Designing an antibody Fv against a bS18 alanine N-acetyltransferase

The surface covered by this Fv ran from a helix and its neighboring aromatic residues, across strands that mixed hydrophobic and polar side chains, to a leucine-bearing loop. It belonged to the [ribosomal protein bS18]-alanine N-acetyltransferase of Zetaproteobacteria. All structures were computer models, and their effects on binding were predicted from the modelled interfaces rather than measured.

Target: MGLNYRSGTIDDIEHVFRLSRLVLDEAWSKNVMLQSLQVGYDLYVCYQETMLAGYVLSQDILLETQIMQVCVHQDVRGMGVGKTLMLMLMQDKQDADELMLEVRSSNALAQGFYAHLGFKQAGVRPNYYSKTKTKPREDAVVMVYSPA

Starting Fv: VH: DVQLQESGPSLVKPSQTLSLTCSVTGDSIILHAWSWIRKFPGNRLEYMGYVFPLGNTYYNPSLKSRISITRDTSKNQYYLDLNSVTTEDTATYYCANVDGSYWGQGTLVTVSA VL: DIVLTQSPATLSVTPGNSVSLSCRASQSVSNYLHWYQQKSHESPRLLIKYASQSVSGIPSRFSGSGSGTDFTLSINSVETEDFGMYFCQQDLTYDITFGGGTKLEIK

Modelled complex:
Amino acid sequence: MGLNYRSGTIDDIEHVFRLSRLVLDEAWSKNVMLQSLQVGYDLYVCYQETMLAGYVLSQDILLETQIMQVCVHQDVRGMGVGKTLMLMLMQDKQDADELMLEVRSSNALAQGFYAHLGFKQAGVRPNYYSKTKTKPREDAVVMVYSPA
Amino acid sequence: DVQLQESGPSLVKPSQTLSLTCSVTGDSIILHAWSWIRKFPGNRLEYMGYVFPLGNTYYNPSLKSRISITRDTSKNQYYLDLNSVTTEDTATYYCANVDGSYWGQGTLVTVSA
Amino acid sequence: DIVLTQSPATLSVTPGNSVSLSCRASQSVSNYLHWYQQKSHESPRLLIKYASQSVSGIPSRFSGSGSGTDFTLSINSVETEDFGMYFCQQDLTYDITFGGGTKLEIK
């Protein structure tokens, strides 16, 4: 099955919202996701036919790109969806001073994935992630990428 | 429609910490960068610092380690702490988003013995 | 840091006349220069963004021009409600700075 990558629009928000609820520990409400695009966030999407396979959501503020969400559907993990979406974003953001993201300190797999893309650990935010039904309050690892 | 409202003490003694709250309604604070700006007697404006959507901060070098800007996304509020104040910190304090489209009313804080 | 110098410090004008306010940057800020108005007992209000871009809800008599280091805010046919302080602000760098302001007052 082919994977189709493109910039996302408001028309993708229903699919993005549903995938976010499956993948993220603290998913945004549908209204907040809609508002993000209305205020100028960038969305990158990947579809397998009609199924949203993954997305990345980011915002540029001053000289910094803030990567807010990276989600890949569990059924297509290991197919390079997350890597391709991140490379699309990184290509578009070559003028930024840095790209920043945060990841749970316990998520070594995601940290390794971002490190392979050239992100480096820049710090830790103590107790950044709130307690959820399935996970304790936890530190965030801050990772940054500086375009050349 | 987005509304910002500053709250906190109007009088603070020298050497104490000035603590202010900005309450935001009409939009989620996770979507924007949020700042504190102050206006001194004599109409000089100073950009104190701001917090980005991911929660990282930037602080005016003149305020160095005296300033802390934090937020509570569950309350849709963000905060200013300014340590070790002097009478030269007497100013009207504003919360605003970084692109300047939303401002609070401002709150006058006087630092006096 | 980038210093913004506004001139004149005070500008006295009769309503109906047009005025220009100057802002000079100590180094190039490209078009990352914005103008604010602050009337007595009010919060600052964004008038012009990115040197010359209009802002929704701002009267068309306000316009901006310039790039690099020299910027101008123009007010065509000043109205009585326009009196107050005017500030320029740059955000080319993370260290956002304001100019010292120009007071627009009735002649």

Numbering is sequential along each chain and follows no antibody scheme. Antibody residues are marked VH or VL, and unmarked residues are the target's. At the start, CDR-H1 lay against the helix around V32 and the flanking W28 and Y41. CDR-H2 covered the strands around Q66 and M100, while CDR-L3 met L62 and L63. Each variant was built on the current lead, initially this starting Fv, and compared with it.

The first variant was VH L31->F/F52->I/G55->V. VH L31 sat among W28, V32, Q35, S36 and Y41, its backbone hydrogen-bonded to Y41 and Q59. VH F52 lay on I61, E64 and Q66, and VH G55 only grazed R125. Predicted binding was greatly reduced, and the Fv could not be placed reliably. Crowding at the helix or loss of aromatic cover over I61 could have been responsible, but the replacements could not be judged separately.

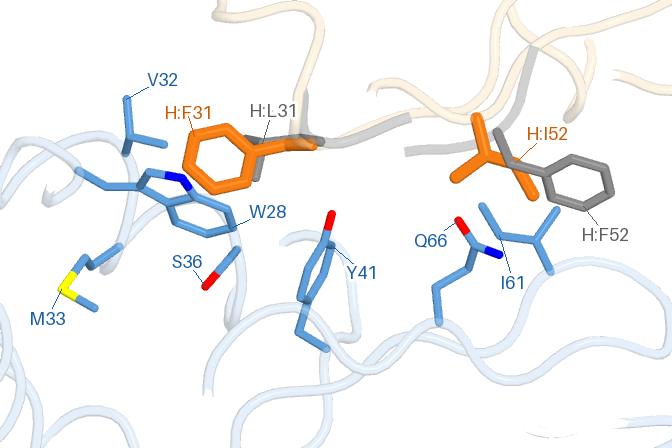
VH L31->F/F52->I is laid onto the earlier pose near W28, V32, Y41, I61 and Q66, with old side chains gray, new ones orange and target residues blue. Each close-up shows one of several predicted models, with close polar atoms joined by dashes; the text counts only contacts that most of the models share.

VH L54->F replaced a leucine that nestled among Q66, M68, M100, L101 and E102 and made backbone hydrogen bonds to Q66 and Y128. Predicted affinity fell steeply. The phenylalanine kept those packing partners and added I67, but the bond to Y128 was gone. The site probably accommodated a branched aliphatic side chain more comfortably than a larger, rigid ring.

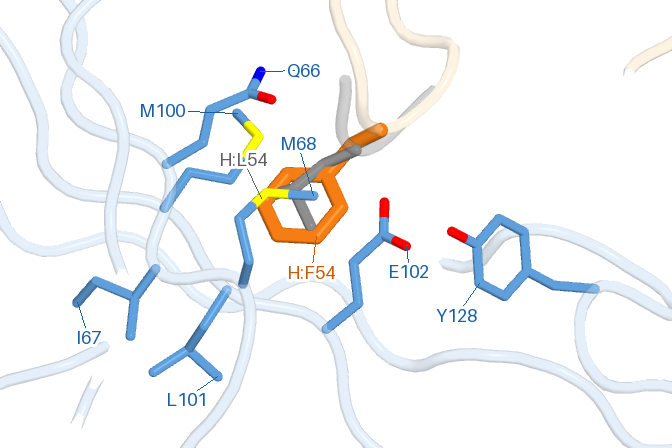
VH L54->F is shown among Q66, I67, M68, M100 and Y128.

VH L31->S/L54->Q/N56->D changed the leucine on the helix, the leucine on the strands, and an asparagine that hydrogen-bonded to E64 and Q66 while touching M100. The result was a large drop in predicted binding. No dependable pose emerged. Putting polar groups in place of both leucines plausibly cost hydrophobic packing, and the aspartate may have been repelled by E64.

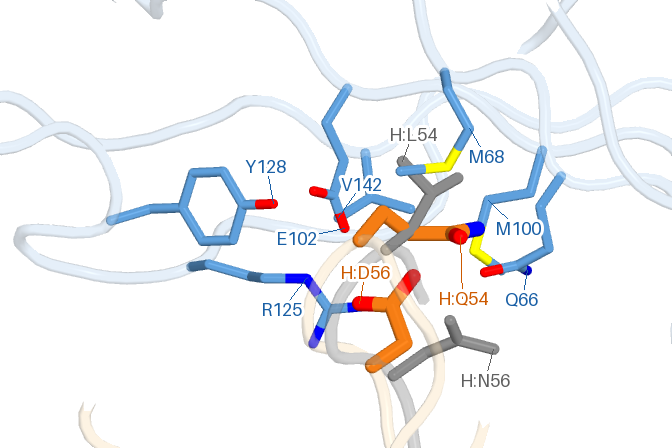
VH L54->Q/N56->D is overlaid on the earlier pose beside Q66, M68, M100 and R125.

VH N56->Y changed only that asparagine, the hydrogen-bonding partner of E64 and Q66. Predicted binding was reduced. The tyrosine still touched M100 but made neither bond, and a new contact between VL Y32 and L63 evidently did not compensate. A compact amide seemed better matched to this polar patch than a bulky ring.

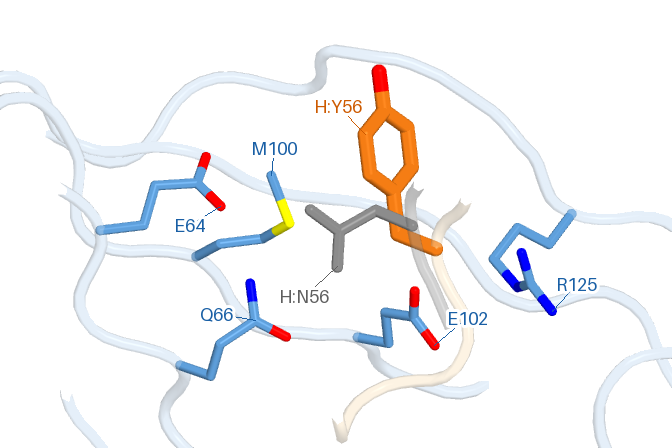
VH N56->Y is shown with E64, Q66, M100, E102 and R125.

Next came VH S28->R/F52->H with VL Y94->M. The serine had touched V32, the phenylalanine I61, E64 and Q66, and the tyrosine L62 and L63. Predicted affinity was far below that of the current lead. The modelled complex was too uncertain to read contacts from. A smaller, more polar histidine may have covered I61 poorly, though either other replacement could have contributed.

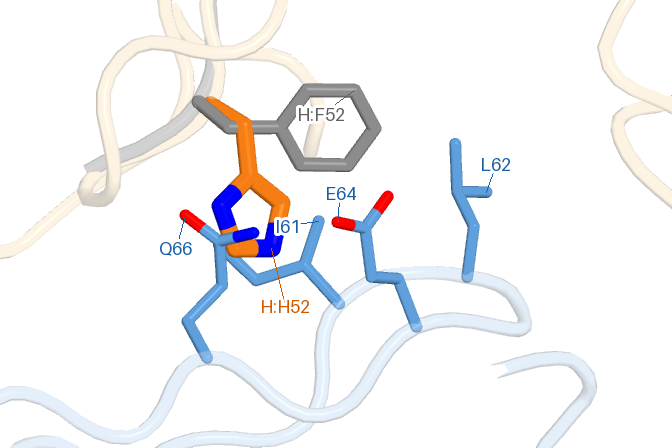
VH F52->H is superimposed on the earlier pose next to I61, L62, E64 and Q66.

In VH P53->V, the residue replaced was a proline resting on I61, Q66 and M68. This sharply reduced predicted binding. Valine retained those neighbors, reached Q59 and made a backbone hydrogen bond to Q66. In the adjacent loop, however, VH S28 left V32 and VH L31 lost its bond to Q59. Proline restricts the backbone, so it may have held CDR-H2 in a shape that let both loops seat together.

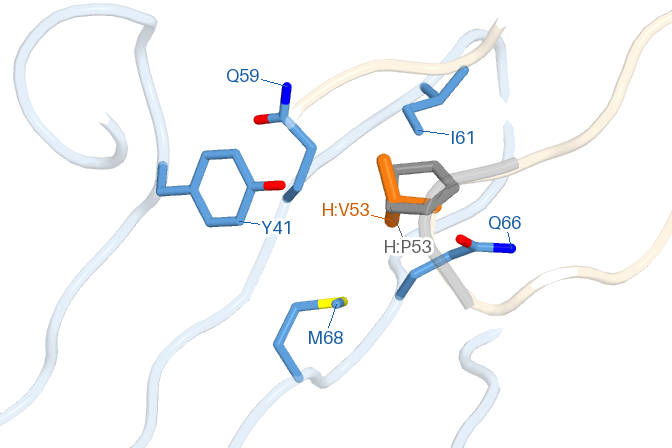
VH P53->V is shown against Y41, Q59, I61, Q66 and M68.

VH L54->E returned to the leucine lodged beside M68, M100 and E102. Predicted affinity fell a long way, and the model offered no trustworthy placement. A carboxylate there would probably have had to shed water among hydrophobic side chains while approaching the like charge of E102.

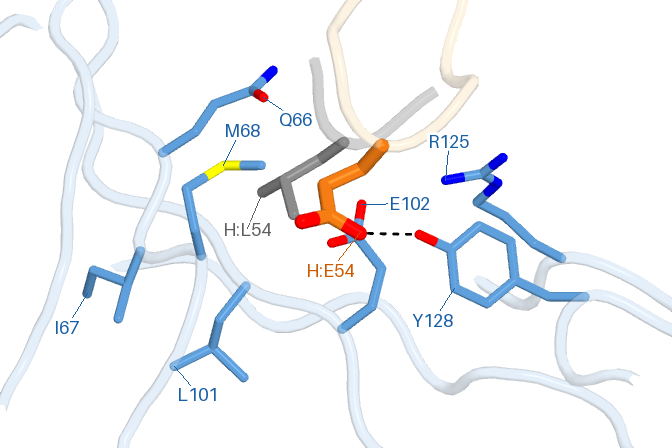
VH L54->E is shown with Q66, M68, L101, E102 and Y128.

VL L92->A shortened a CDR-L3 side chain that only brushed L63. Predicted binding improved, and this variant became the current lead. The alanine was just as marginal to the interface, and VL Y94 lost its contact with L62, so the contacts did not explain the gain.

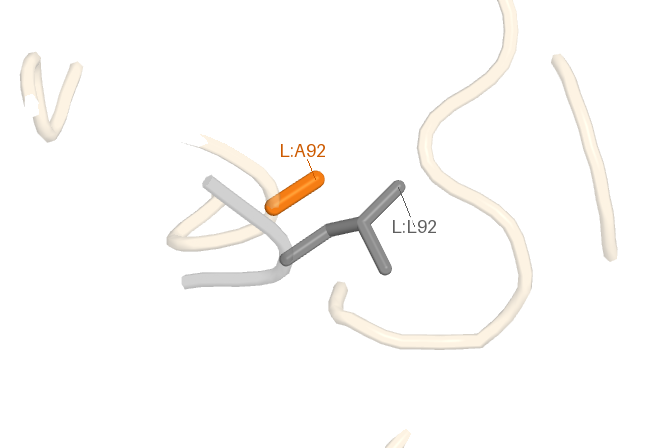
VL L92->A is shown with no target residue near enough to draw.

With VL A92 carried forward, VH I30->N/L31->N altered adjacent CDR-H1 residues. The isoleucine leaned on W28, the leucine on W28, V32, Q35, S36 and Y41, and both backbones hydrogen-bonded to Y41. A large loss of predicted binding followed, with no well-defined pose. Asparagine is close to leucine in size, which suggested that this patch needed hydrophobic character at one or both positions.

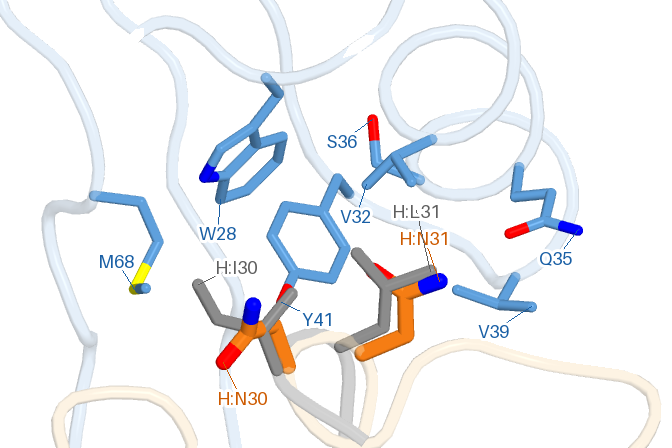
VH I30->N/L31->N is laid onto the earlier pose among W28, V32, Q35, S36 and Y41.

VH D27->L/P53->R replaced an aspartate at the fringe of Q35 and V39, along with the proline on I61, Q66 and M68. Predicted affinity dropped heavily. The new leucine touched Q35, and the arginine hydrogen-bonded to Y41 and Q59, keeping M68 but leaving I61 and Q66. Elsewhere VH N56 reached R125, and VL Y94 regained L62 and bonded to E64. As with valine, losing the proline's shape may have outweighed the added contacts, although a cost at VH position 27 could not be excluded.

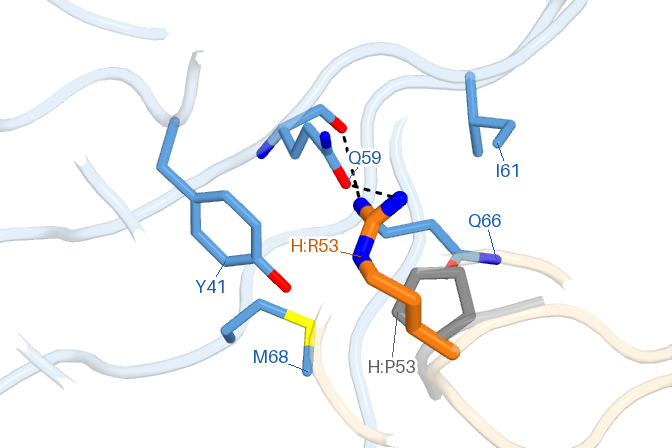
VH P53->R is shown beside Y41, Q59, I61, Q66 and M68.

VH S28->P/F52->Y involved the serine next to V32 and the ring lying over I61, E64 and Q66. Predicted affinity rose, and both replacements joined VL A92 in the current lead. Each new residue kept its predecessor's partners, while VL Y94 gained a hydrogen bond to D97. Proline may have steadied CDR-H1, and tyrosine preserved the aromatic face while bringing a hydroxyl to a partly polar surface. Either could have supplied the benefit.

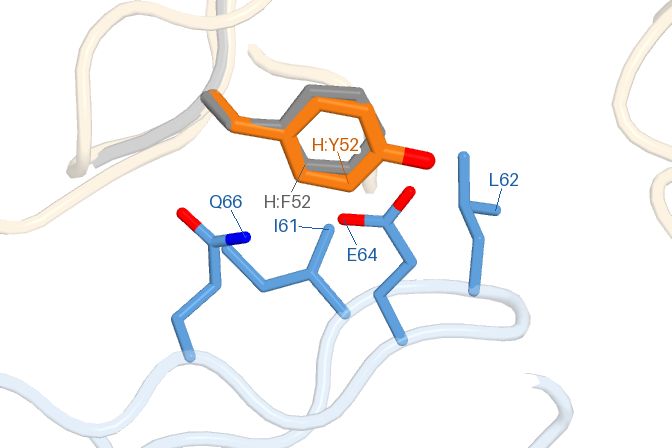
VH F52->Y is shown over I61, L62, E64 and Q66.

VH I30->L/H32->R was then combined with VL Y94->R. In the current lead, the isoleucine touched W28 and M68, the histidine touched V39, and the tyrosine lay against L63, E64 and D97, hydrogen-bonding to the last. The combination improved predicted binding and became the current lead. VH L30 stayed on W28 and VH R32 on V39, while VL R94 formed salt bridges with E64 and E98. VH Y52 gained a hydrogen bond to E64 as VH N56 lost its own, along with its M100 contact. VH P53 slipped off Q66, VH P28 reached Q35, and VL Y32 met L63. Pairing a positive charge with the acidic patch was the most plausible explanation, but no variant isolated it.

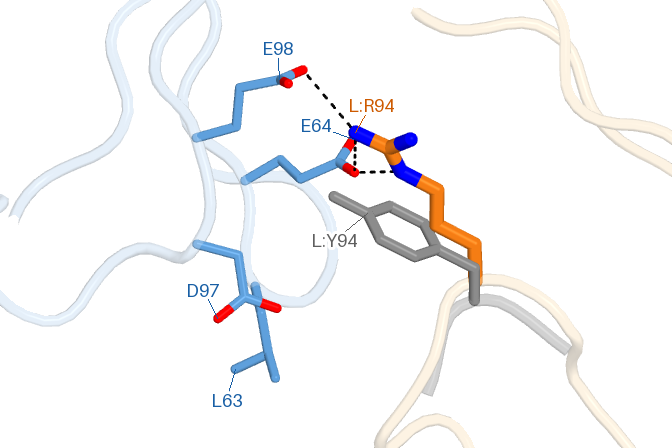
VL Y94->R is shown near L63, E64, D97 and E98.

VH L54->F was tried again on this background, where the leucine still contacted Q66, M68, M100, L101 and E102 and bonded through its backbone to Q66 and Y128. Predicted affinity fell. This time phenylalanine kept all those interactions and added a backbone bond to R125. The missing Y128 bond was therefore unlikely to be the whole explanation earlier, and a poorer fit of the ring itself was consistent with both results.

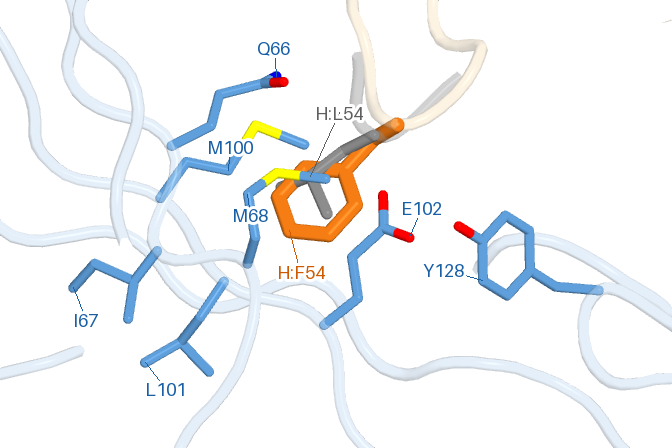
VH L54->F is shown on this background with Q66, M68, M100, E102 and Y128.

VL I96->V trimmed a carbon from a side chain in contact with L62. Predicted binding was reduced. Valine made no consistent contact with the target, although VH N56 recovered M100. The extra length of isoleucine was apparently needed to reach L62.

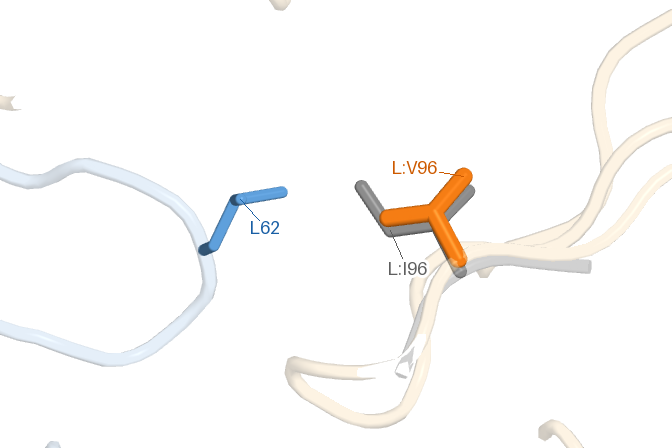
VL I96->V is shown next to L62.

The best design overall carried VH S28->P/I30->L/H32->R/F52->Y and VL L92->A/Y94->R. Its predicted binding was greatly improved over the starting Fv, and its interface was modelled with confidence.

Final Fv: VH: DVQLQESGPSLVKPSQTLSLTCSVTGDPILLRAWSWIRKFPGNRLEYMGYVYPLGNTYYNPSLKSRISITRDTSKNQYYLDLNSVTTEDTATYYCANVDGSYWGQGTLVTVSA VL: DIVLTQSPATLSVTPGNSVSLSCRASQSVSNYLHWYQQKSHESPRLLIKYASQSVSGIPSRFSGSGSGTDFTLSINSVETEDFGMYFCQQDATRDITFGGGTKLEIK

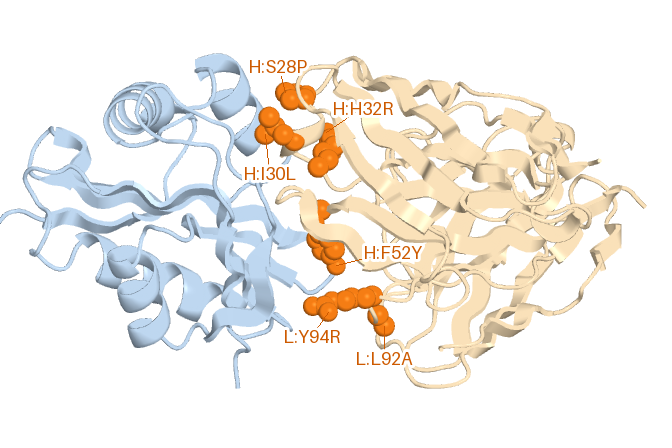
The whole final complex is shown with the target pale blue, the Fv pale orange and the side chains that differ from the start as orange spheres.

Taken together, the predictions favored closely fitted hydrophobic side chains with polar partners around them. On the helix side, that meant aliphatic residues at VH 30 and 31 against W28 and its neighbors. Over the strands, it meant a phenylalanine or tyrosine ring at VH 52, proline at VH 53, leucine at VH 54 beside M68 and M100, and a small amide at VH 56 for Q66. At the leucine loop, isoleucine was preferred at VL 96 and alanine at VL 92. Arginine at VL 94, facing E64 and E98, was favored as part of a combination, as were VH P28, VH L30, VH R32 and VH Y52. The predictions argued against polar or charged replacements of the aliphatic anchors, phenylalanine at VH 54, tyrosine at VH 56, a shorter side chain at VL 96, and giving up the VH 53 proline, even for additional hydrogen bonds.